The target is dihydrodipicolinate reductase from Rhodobacterales: MSRLFKTLSLSAAVFGLLATSALAEGFQRVEDEANFVKLVKDRDLKRFGIRLQVSDSGQIVGRAFGQDVTGKWDWQNGFFCRDLYLSGKALDPDNCQLVEVRGNTVRFTSDMGRGDSAALRIE

The starting nanobody, numbered sequentially along the chain, is: QLQLVESGGGLVQAGGSLRLSCTASGSAKLMGWFRQGPGKEREFVASIRVSSGSTYYVDSVKGRFTISRDNAKNTLYLQMNSLKSEDTAVYYCAASDVRSILAIDHWGKGTRVTVSS

Modelled complex:
């Protein structure tokens, strides 16, 4: 978000630079839905024991720990909000997650950035 | 931070049995065992959903391995029977908070199982 950095020298630390380190190419927040969709559409999000696809139609499908994952998502106020099902049973309804990216790695942080994080490779 | 500590690995003859244990320092809703054989990628072995006790196994271990959990001890078990040389691997305990199924998983350091012929 180069225009946010330039226009708001006093507020640049407020907007899109929450929690990112400037010394290394740290994680950058994904603030808008269109950029999120470009990042994940038609790609696998992977880590050990987990493989997920997040569609532009609001669906989540995949596997976790050998079990089928399904879900629905929408973008709310700059967060990835989703319902998850494991083997068809509801697990964690309506958790909104902070989304960040670094290269081909996407990181999701639960509870609007207050909870635990997972980083998945985008492949 | 959830911590996972495995134990129970060792050397065993083919056809033998071992029981692996994994003690968790906190709550998890999905737990499982993964393994990494020599020169192989880490693979899923078995999982259990803590709330329901529902279990899932990779086909190669069905009927031979049993995953279970002692909720009072916060301990996950893998009973391995009729062991084969292809079961030789480092076995990892893993856990996921379902709120973070897209988030961080936790792994133990692993316990080595060697099956001699």
């Amino acid at each position: 978000m180069s225009r946010l950095f330039k226009t708001l020298s006093l507020s640049a630390a407020v907007f899109g630079l929450l929690a990112t380190s400037a010394l290394a190419e740290g994680f950058q927040r994904v603030e808008d839905e269109a950029n999120f969709v470009k990042l994940v559409k038609d790609r696998d999000l992977k880590r050990f024991g987990i493989r997920l696809q997040v569609s532009d139609s609001g669906q989540i499908v995949g596997r976790a720990f050998g079990q089928d994952v399904t879900g629905k998502w929408d973008w709310q106020n700059g967060f990835f909000c989703r319902d998850l099902y494991l083997s068809g049973k509801a697990l964690d309804p309506d958790n909104c997650q902070l989304v960040e990216v670094r290269g081909n790695t996407v990181r999701f942080t639960s509870d609007m950035g207050r909870g635990d994080s997972a980083a998945l490779r985008i492949e | 931070q959830l911590q996972l500590v495995e134990s129970g690995g060792g050397l065993v003859q083919a056809g033998g049995s071992l029981r692996l244990s994994c003690t968790a320092s906190g709550s998890a809703k999905l737990m499982g065992w993964f393994r990494q054989g020599p020169g192989k990628e880490r693979e899923f072995v078995a999982s259990i959903r803590v709330s329901s006790g529902s279990t899932y196994y990779v086909d190669s271990v069905k009927g031979r391995f049993t995953i279970s959990r002692d909720n009072a001890k916060n301990t996950l078990y893998l009973q391995m029977n009729s062991l084969k040389s292809e079961d030789t691997a480092v076995y990892y305990c893993a856990a996921s908070d379902v709120r973070s199924i897209l988030a961080i998983d936790h792994w133990g350091k692993g316990t080595r199982v060697t099956v001699s012929s």

Every structure and outcome here comes from computation, with nothing measured in the laboratory.

What happens when G32N gives a binder glycine a side chain? The candidate ranks far worse than the starting design, which remains the reference. Gly32 sits at the edge of contact with the target's Phe65, and with asparagine the complex cannot be modelled reliably. There may be no room for a polar side chain beside that ring.

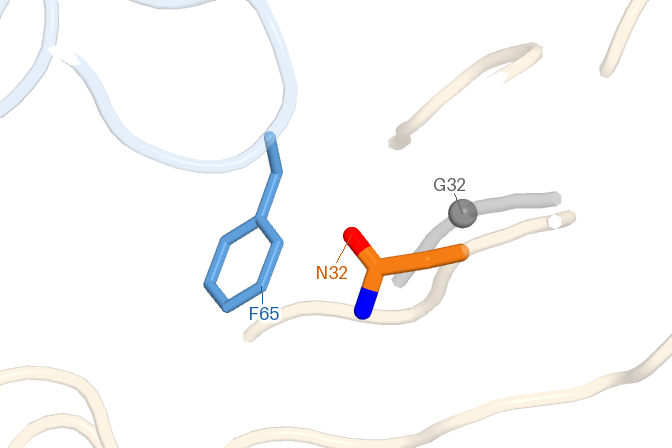
G32N is shown near target Phe65, with the old residue in gray, the new one in orange and the target in blue. In every panel, a dashed line is a polar contact in that particular model; the text goes by what most predictions agree on, which may be fewer bonds.

Can histidine stand in for tyrosine in Y56H? The predicted effect is neutral, and the edit is not kept. Both rings rest against the target's Gln67 and hydrogen-bond to it, so they appear to do the same job.

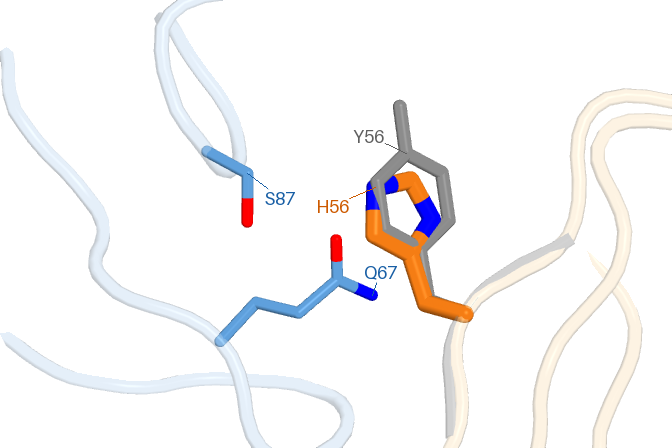
Y56H is shown near target Gln67 and Ser87, with the old binder overlaid on the new pose.

How do I101F and I104L, both in the binder's long CDR3 loop, fare together? They rank about level with the reference, which stands. Ile101 only grazes the target, whereas Phe101 settles among its Leu52, Val54, Ile60, Phe80, Arg82, Phe108 and Leu120. Position 104 goes from brushing target Arg47 to lying against Phe65. The contacts do not explain why this extra packing earns nothing.

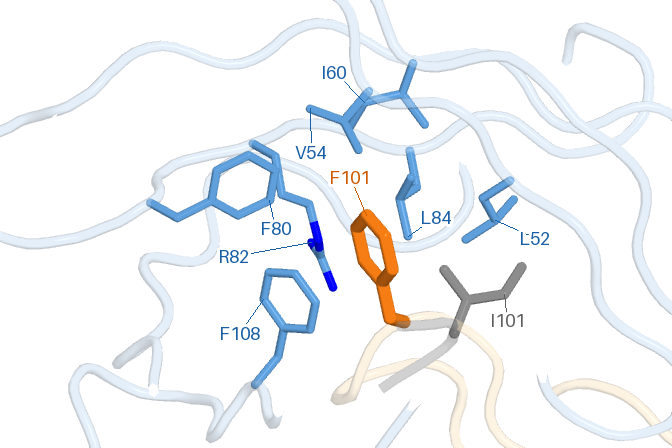
I101F appears among target Leu52, Val54, Ile60, Phe80 and Phe108.

What does R49V do by trading a long, charged side chain for a short, nonpolar one? This candidate ranks better and becomes the reference. Arg49 hydrogen-bonds to the backbone of target Ala90, while Val49 fits against Gln67 and Leu86. Binder Ser54 also gains hydrogen bonds to Gln67, and Leu30 reaches target Ala64, although binder Tyr56 and Ser96 lose their packing on Gln67 and Phe65, respectively. A compact valine probably suits the leucine surface and lets its neighbours settle closer.

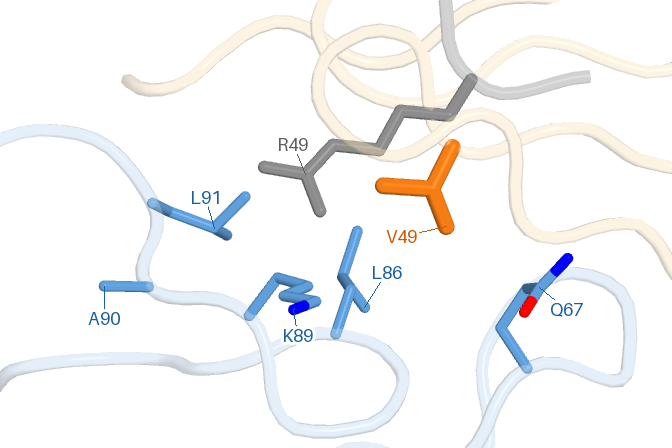
R49V is drawn with target Gln67, Leu86, Lys89, Ala90 and Leu91.

Does a negative charge nearby, from S54D, matter? The ranking hardly moves, so serine stays. Aspartate loses the side-chain hydrogen bond to target Gln67 but keeps the one made by the backbone, suggesting that the hydroxyl is dispensable.

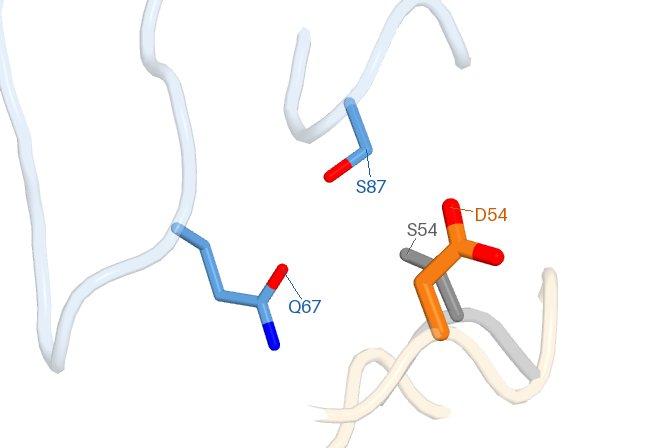
S54D sits beside target Gln67 and Ser87.

What comes of placing a large indole ring in CDR3 with I101W? The predicted effect is neutral, leaving the reference as it is. Isoleucine skims target Arg82 and Leu84, while tryptophan lies against Leu52, Ile60, Leu84 and Leu120. However, binder Val98 loses a backbone hydrogen bond to Arg82, and Leu102 and Ile104 lose contact with target Leu52 and Ile50, respectively. The gains and losses may cancel.

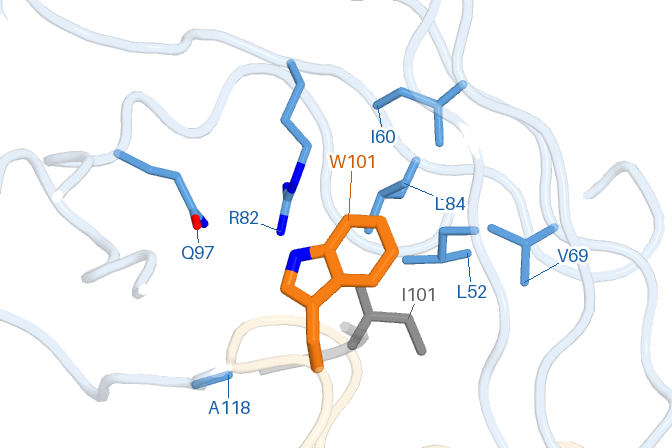
I101W is shown with target Leu52, Ile60, Arg82 and Leu84.

How about two amide side chains, K29N and A103Q? The pair ranks about the same and is not carried forward. Asn29 leans on target Leu91 just as lysine does. Gln103 retains alanine's contact with target Ala118 and also reaches Asp116, hydrogen-bonding to its backbone. Such a bond may only repay the cost of displacing water.

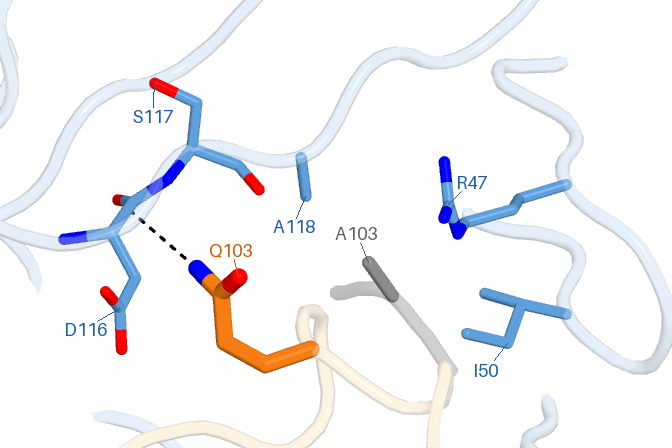
A103Q appears near target Arg47, Asp116, Ser117 and Ala118.

What if L30S makes a binder leucine small and polar? The predicted effect is negative, and leucine stays. Leu30 covers a hydrophobic patch formed by target Ala64, Phe65 and Leu86. Serine makes no lasting contact, and the binder adopts a different pose, which suggests that the leucine helps hold it in position.

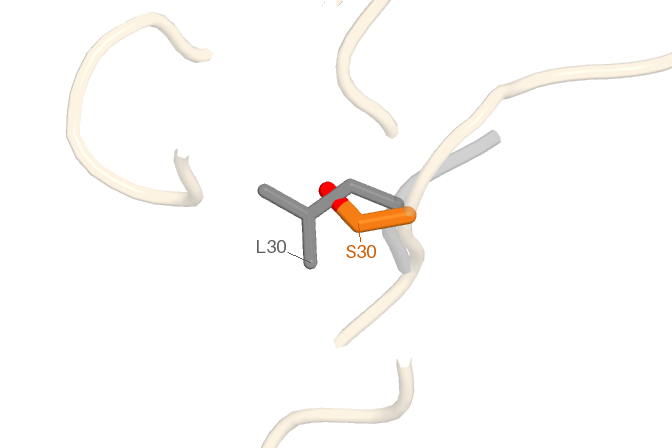
L30S is shown with the old binder overlaid on the new pose and no target residue near enough to draw.

Where does combining Y56Q with A94W lead? It ranks level with the reference, and neither edit is kept. Gln56 keeps tyrosine's contact with target Gly66 and adds Gln67, while binder Lys29 gains a hydrogen bond to the backbone of target Leu91. Trp94 meets target Phe65 as alanine does, but binder Leu30 and Phe34 lose that ring, and Leu30 also loses Ala64. The tryptophan may simply take its neighbours' place.

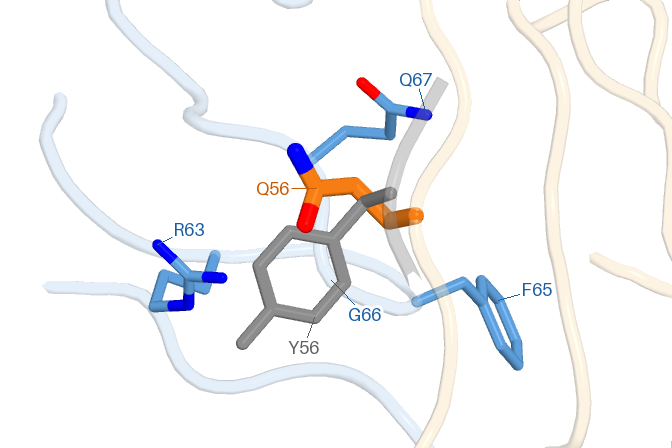
Y56Q is drawn beside target Arg63, Phe65, Gly66 and Gln67.

Does making the binder more negative with S54E and R99N change its standing? The predicted effect is neutral, so the reference holds. Glu54 retains only the backbone hydrogen bond to target Gln67. Asn99 exchanges arginine's salt bridge with target Asp111 for hydrogen bonds to Asp116 and, through its own backbone, Arg82. One set of polar contacts seems to substitute for another.

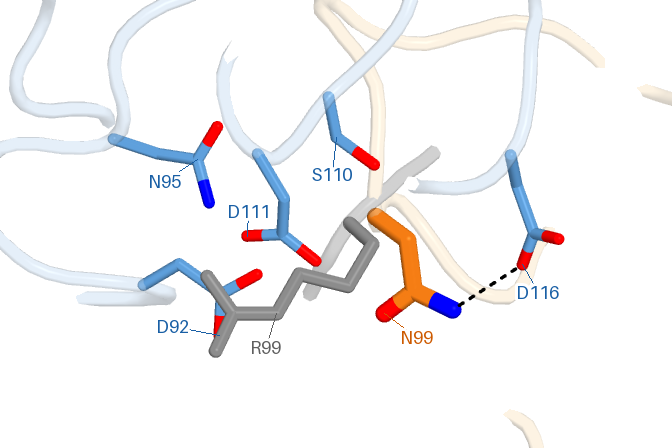
R99N appears with target Asp92, Asn95, Ser110, Asp111 and Asp116.

What does the added bulk of M31W bring? The candidate ranks about the same and is set aside. Methionine and tryptophan both merely brush target Phe65, so this side chain probably contributes little to the interface. Elsewhere, binder Tyr56 gains a hydrogen bond to target Arg63, and binder Leu102 loses touch with Leu52.

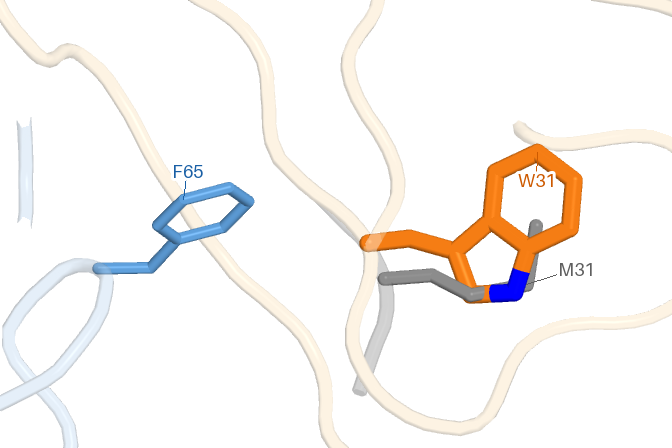
M31W is shown near target Phe65.

How does CDR3 respond to A103G together with I104R? The predicted effect is positive, and both edits join R49V in the reference. Ala103 rests on target Ala118, while Ile104 contacts Phe48, Ile50 and Phe65 and makes a backbone hydrogen bond to Arg47. Afterwards Gly103 supplies that bond, and Arg104 only skirts Arg47 and target residues 116 to 118. Binder Phe34 gains contact with target Gly49, and Tyr56 hydrogen-bonds to target Arg63. Glycine's flexibility may let the loop reseat, or arginine may suit the nearby acidic Asp116, but neither edit can be credited alone.

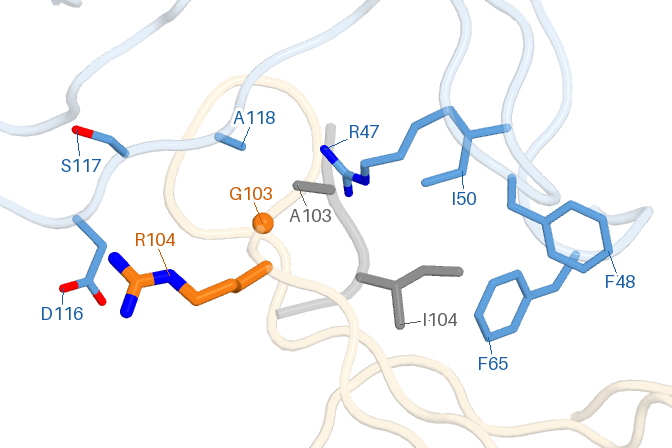
A103G and I104R are drawn with target Arg47, Phe48, Ile50, Phe65, Asp116 and Ala118.

What about a positive charge from S54R? It ranks level, and serine remains. Arginine gives up the side-chain hydrogen bond to target Gln67 and reaches Ser87. The backbone bond to Gln67 survives, as it does with aspartate and glutamate, which may be why either charge is tolerated.

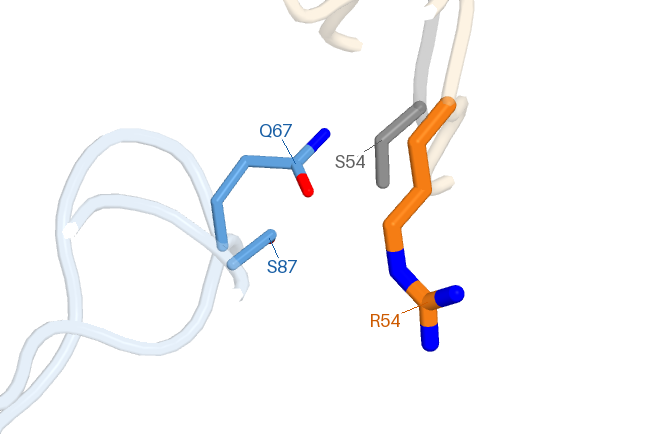
S54R lies next to target Gln67 and Ser87.

What follows from pairing D97E with R104F? This candidate ranks far worse and is dropped. Asp97 sits close to the like-charged target Asp116, which Glu97 hardly contacts. Phe104 leaves arginine's surroundings to lie against target Phe65, while binder Leu30, Phe34 and Arg42 lose their contacts with Ala64, Gly49 and Phe48, respectively. The new ring may crowd an occupied region, though the glutamate could share the blame.

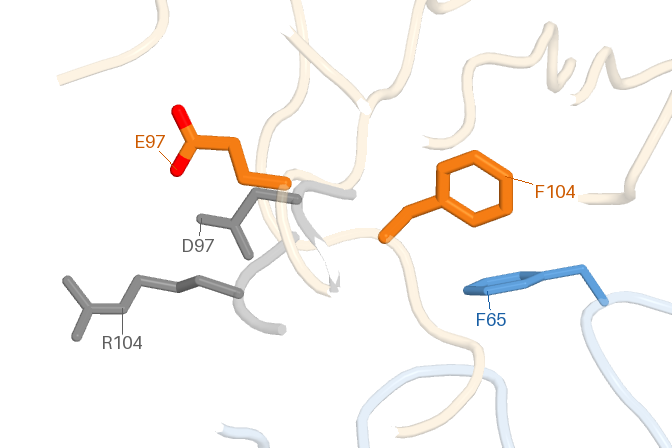
R104F and D97E are shown with target Phe65, the old binder overlaid on the new pose.

How do two binder serines take to S47N and S100R? The predicted effect is strongly negative, and both serines stay. Ser47 nestles against target Phe65, hydrogen-bonding to its backbone and to Gln67. Ser100 touches target Phe108 and bonds to the backbone of Ala118. The candidate has no reliable placement on the target, so overfilling one or both snug sites is only a plausible guess.

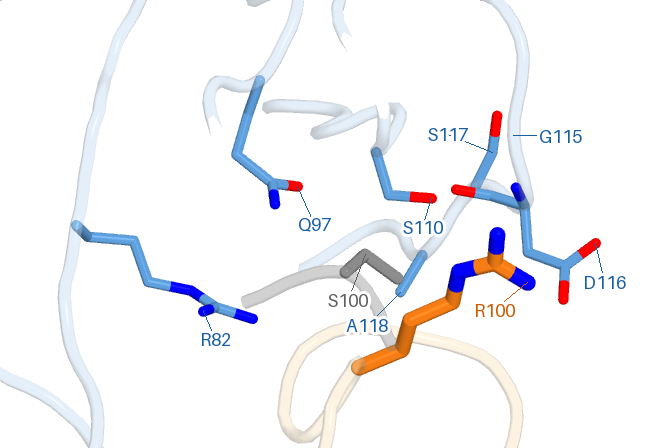
S100R is overlaid on the reference pose, near target Arg82, Gln97, Ser110, Asp116 and Ala118.

What do two aromatic rings, from L30F and D105Y, contribute? The pair ranks worse and is not kept. Phe30 retains leucine's contacts and adds target Gln67. Tyr105 spreads over target Arg47, Phe48, Ile50 and Phe65 but forfeits aspartate's salt bridge with Arg47. Binder Phe34, Phe44 and Tyr56 each lose a contact too. The missing charge pair or the displaced neighbours could outweigh the new packing.

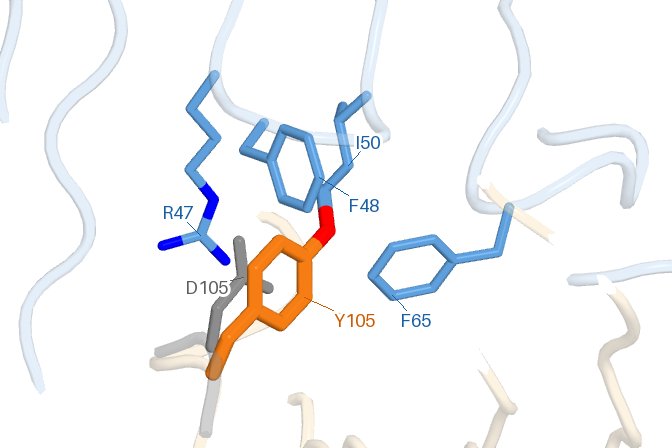
D105Y appears among target Arg47, Phe48, Ile50 and Phe65.

Does R99K with L102F shift the balance? The predicted effect is neutral, and the reference is unchanged. Lys99 keeps the salt bridge to target Asp111 but loses those contacts arginine makes with Asp92 and Arg82. Phe102 still touches target Leu52, trading Arg47, Ile50 and Val69 for Ile60, Phe80, Phe108 and Leu120. This broad hydrophobic face seems to accept more than one arrangement.

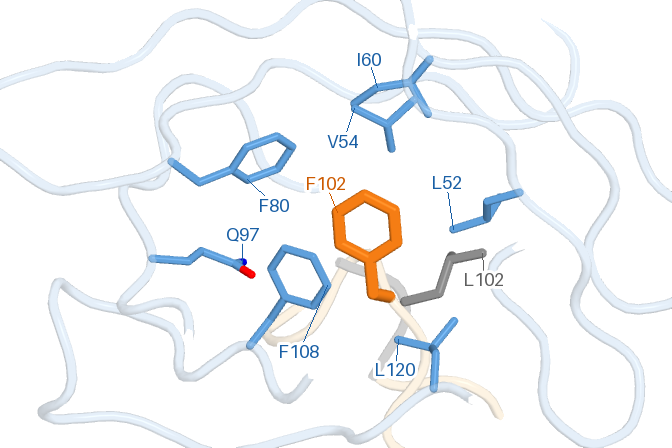
L102F is drawn with target Leu52, Ile60, Phe80, Phe108 and Leu120.

What results from enlarging two CDR3 side chains with S96L and V98I? The candidate ranks better and takes over as the reference. Ser96 scarcely reaches target Arg47 and Phe65, whereas Leu96 fits against Ile50 and Phe65. Ile98 keeps valine's contact with target Leu91, and binder Arg99 loses its salt bridge to Asp92. Filling nonpolar space beside Phe65 is a likely explanation, although the two edits are not tested separately.

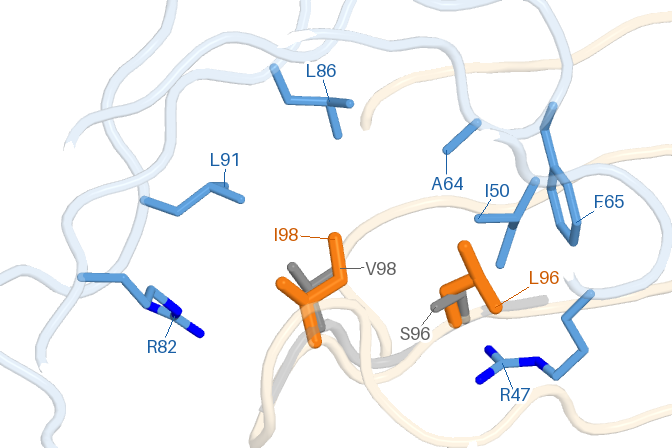
S96L and V98I are shown with target Arg47, Ile50, Phe65, Leu86 and Leu91.

What happens when R99G removes a side chain altogether? The ranking stays about the same, and arginine is retained. The salt bridge to target Asp111 disappears, leaving glycine in faint contact with Arg82, Asp92, Gln97 and Ser110. Together with the asparagine and lysine candidates, this suggests that the bridge contributes little.

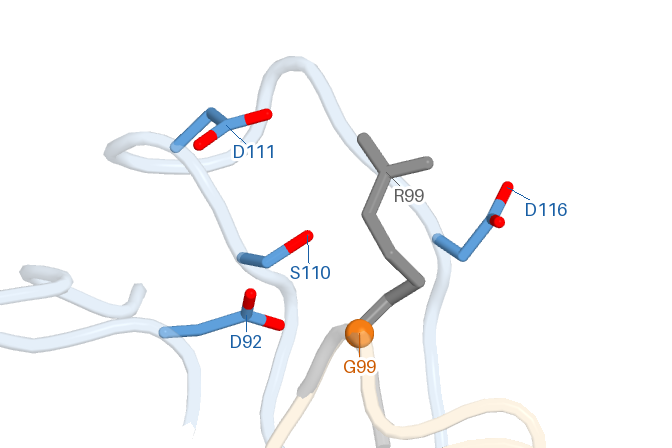
R99G appears near target Asp92, Ser110, Asp111 and Asp116.

The best design overall carries R49V, S96L, V98I, A103G and I104R. It ranks far better than the start, and its interface is predicted with moderate confidence.

Its sequence is: QLQLVESGGGLVQAGGSLRLSCTASGSAKLMGWFRQGPGKEREFVASIVVSSGSTYYVDSVKGRFTISRDNAKNTLYLQMNSLKSEDTAVYYCAALDIRSILGRDHWGKGTRVTVSS

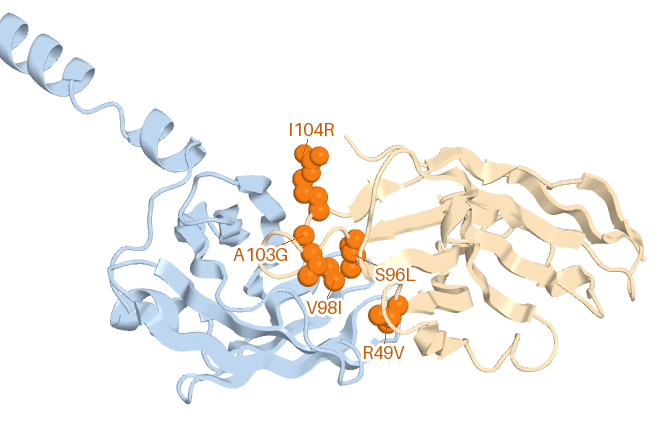
The whole complex shows the target in pale blue and the binder in pale orange, with side chains that differ from the start as orange spheres.

The predictions favor a binder that surrounds the target's Phe65 with well-fitting nonpolar side chains, here Leu30, Phe34, Phe44, Ala94 and Leu96. A compact Val49 extends that surface to target Gln67 and Leu86, while binder Ile98 covers Leu91 and Trp107 meets Phe48. Binder Ile101 and Leu102 occupy the hydrophobic strands around target Leu52, where aliphatic side chains appear sufficient and aromatic ones bring no evident gain.

Among polar contacts, the favored design keeps a small Ser47 bonded to the target's Phe65 backbone and Gln67, and an acidic Asp105 paired with target Arg47, which also bonds to the backbone of the binder's Gly103. That glycine is favored in combination with Arg104. Binder positions 31, 54, 56 and 99 tolerate the substitutions tried.

The predictions argue against asparagine in place of Gly32 and against a small polar residue at 30. They also disfavor the pairs S47N with S100R, D97E with R104F, and L30F with D105Y. On this target, added bulk looks most promising where it fills unused space without dislodging the contacts around Phe65.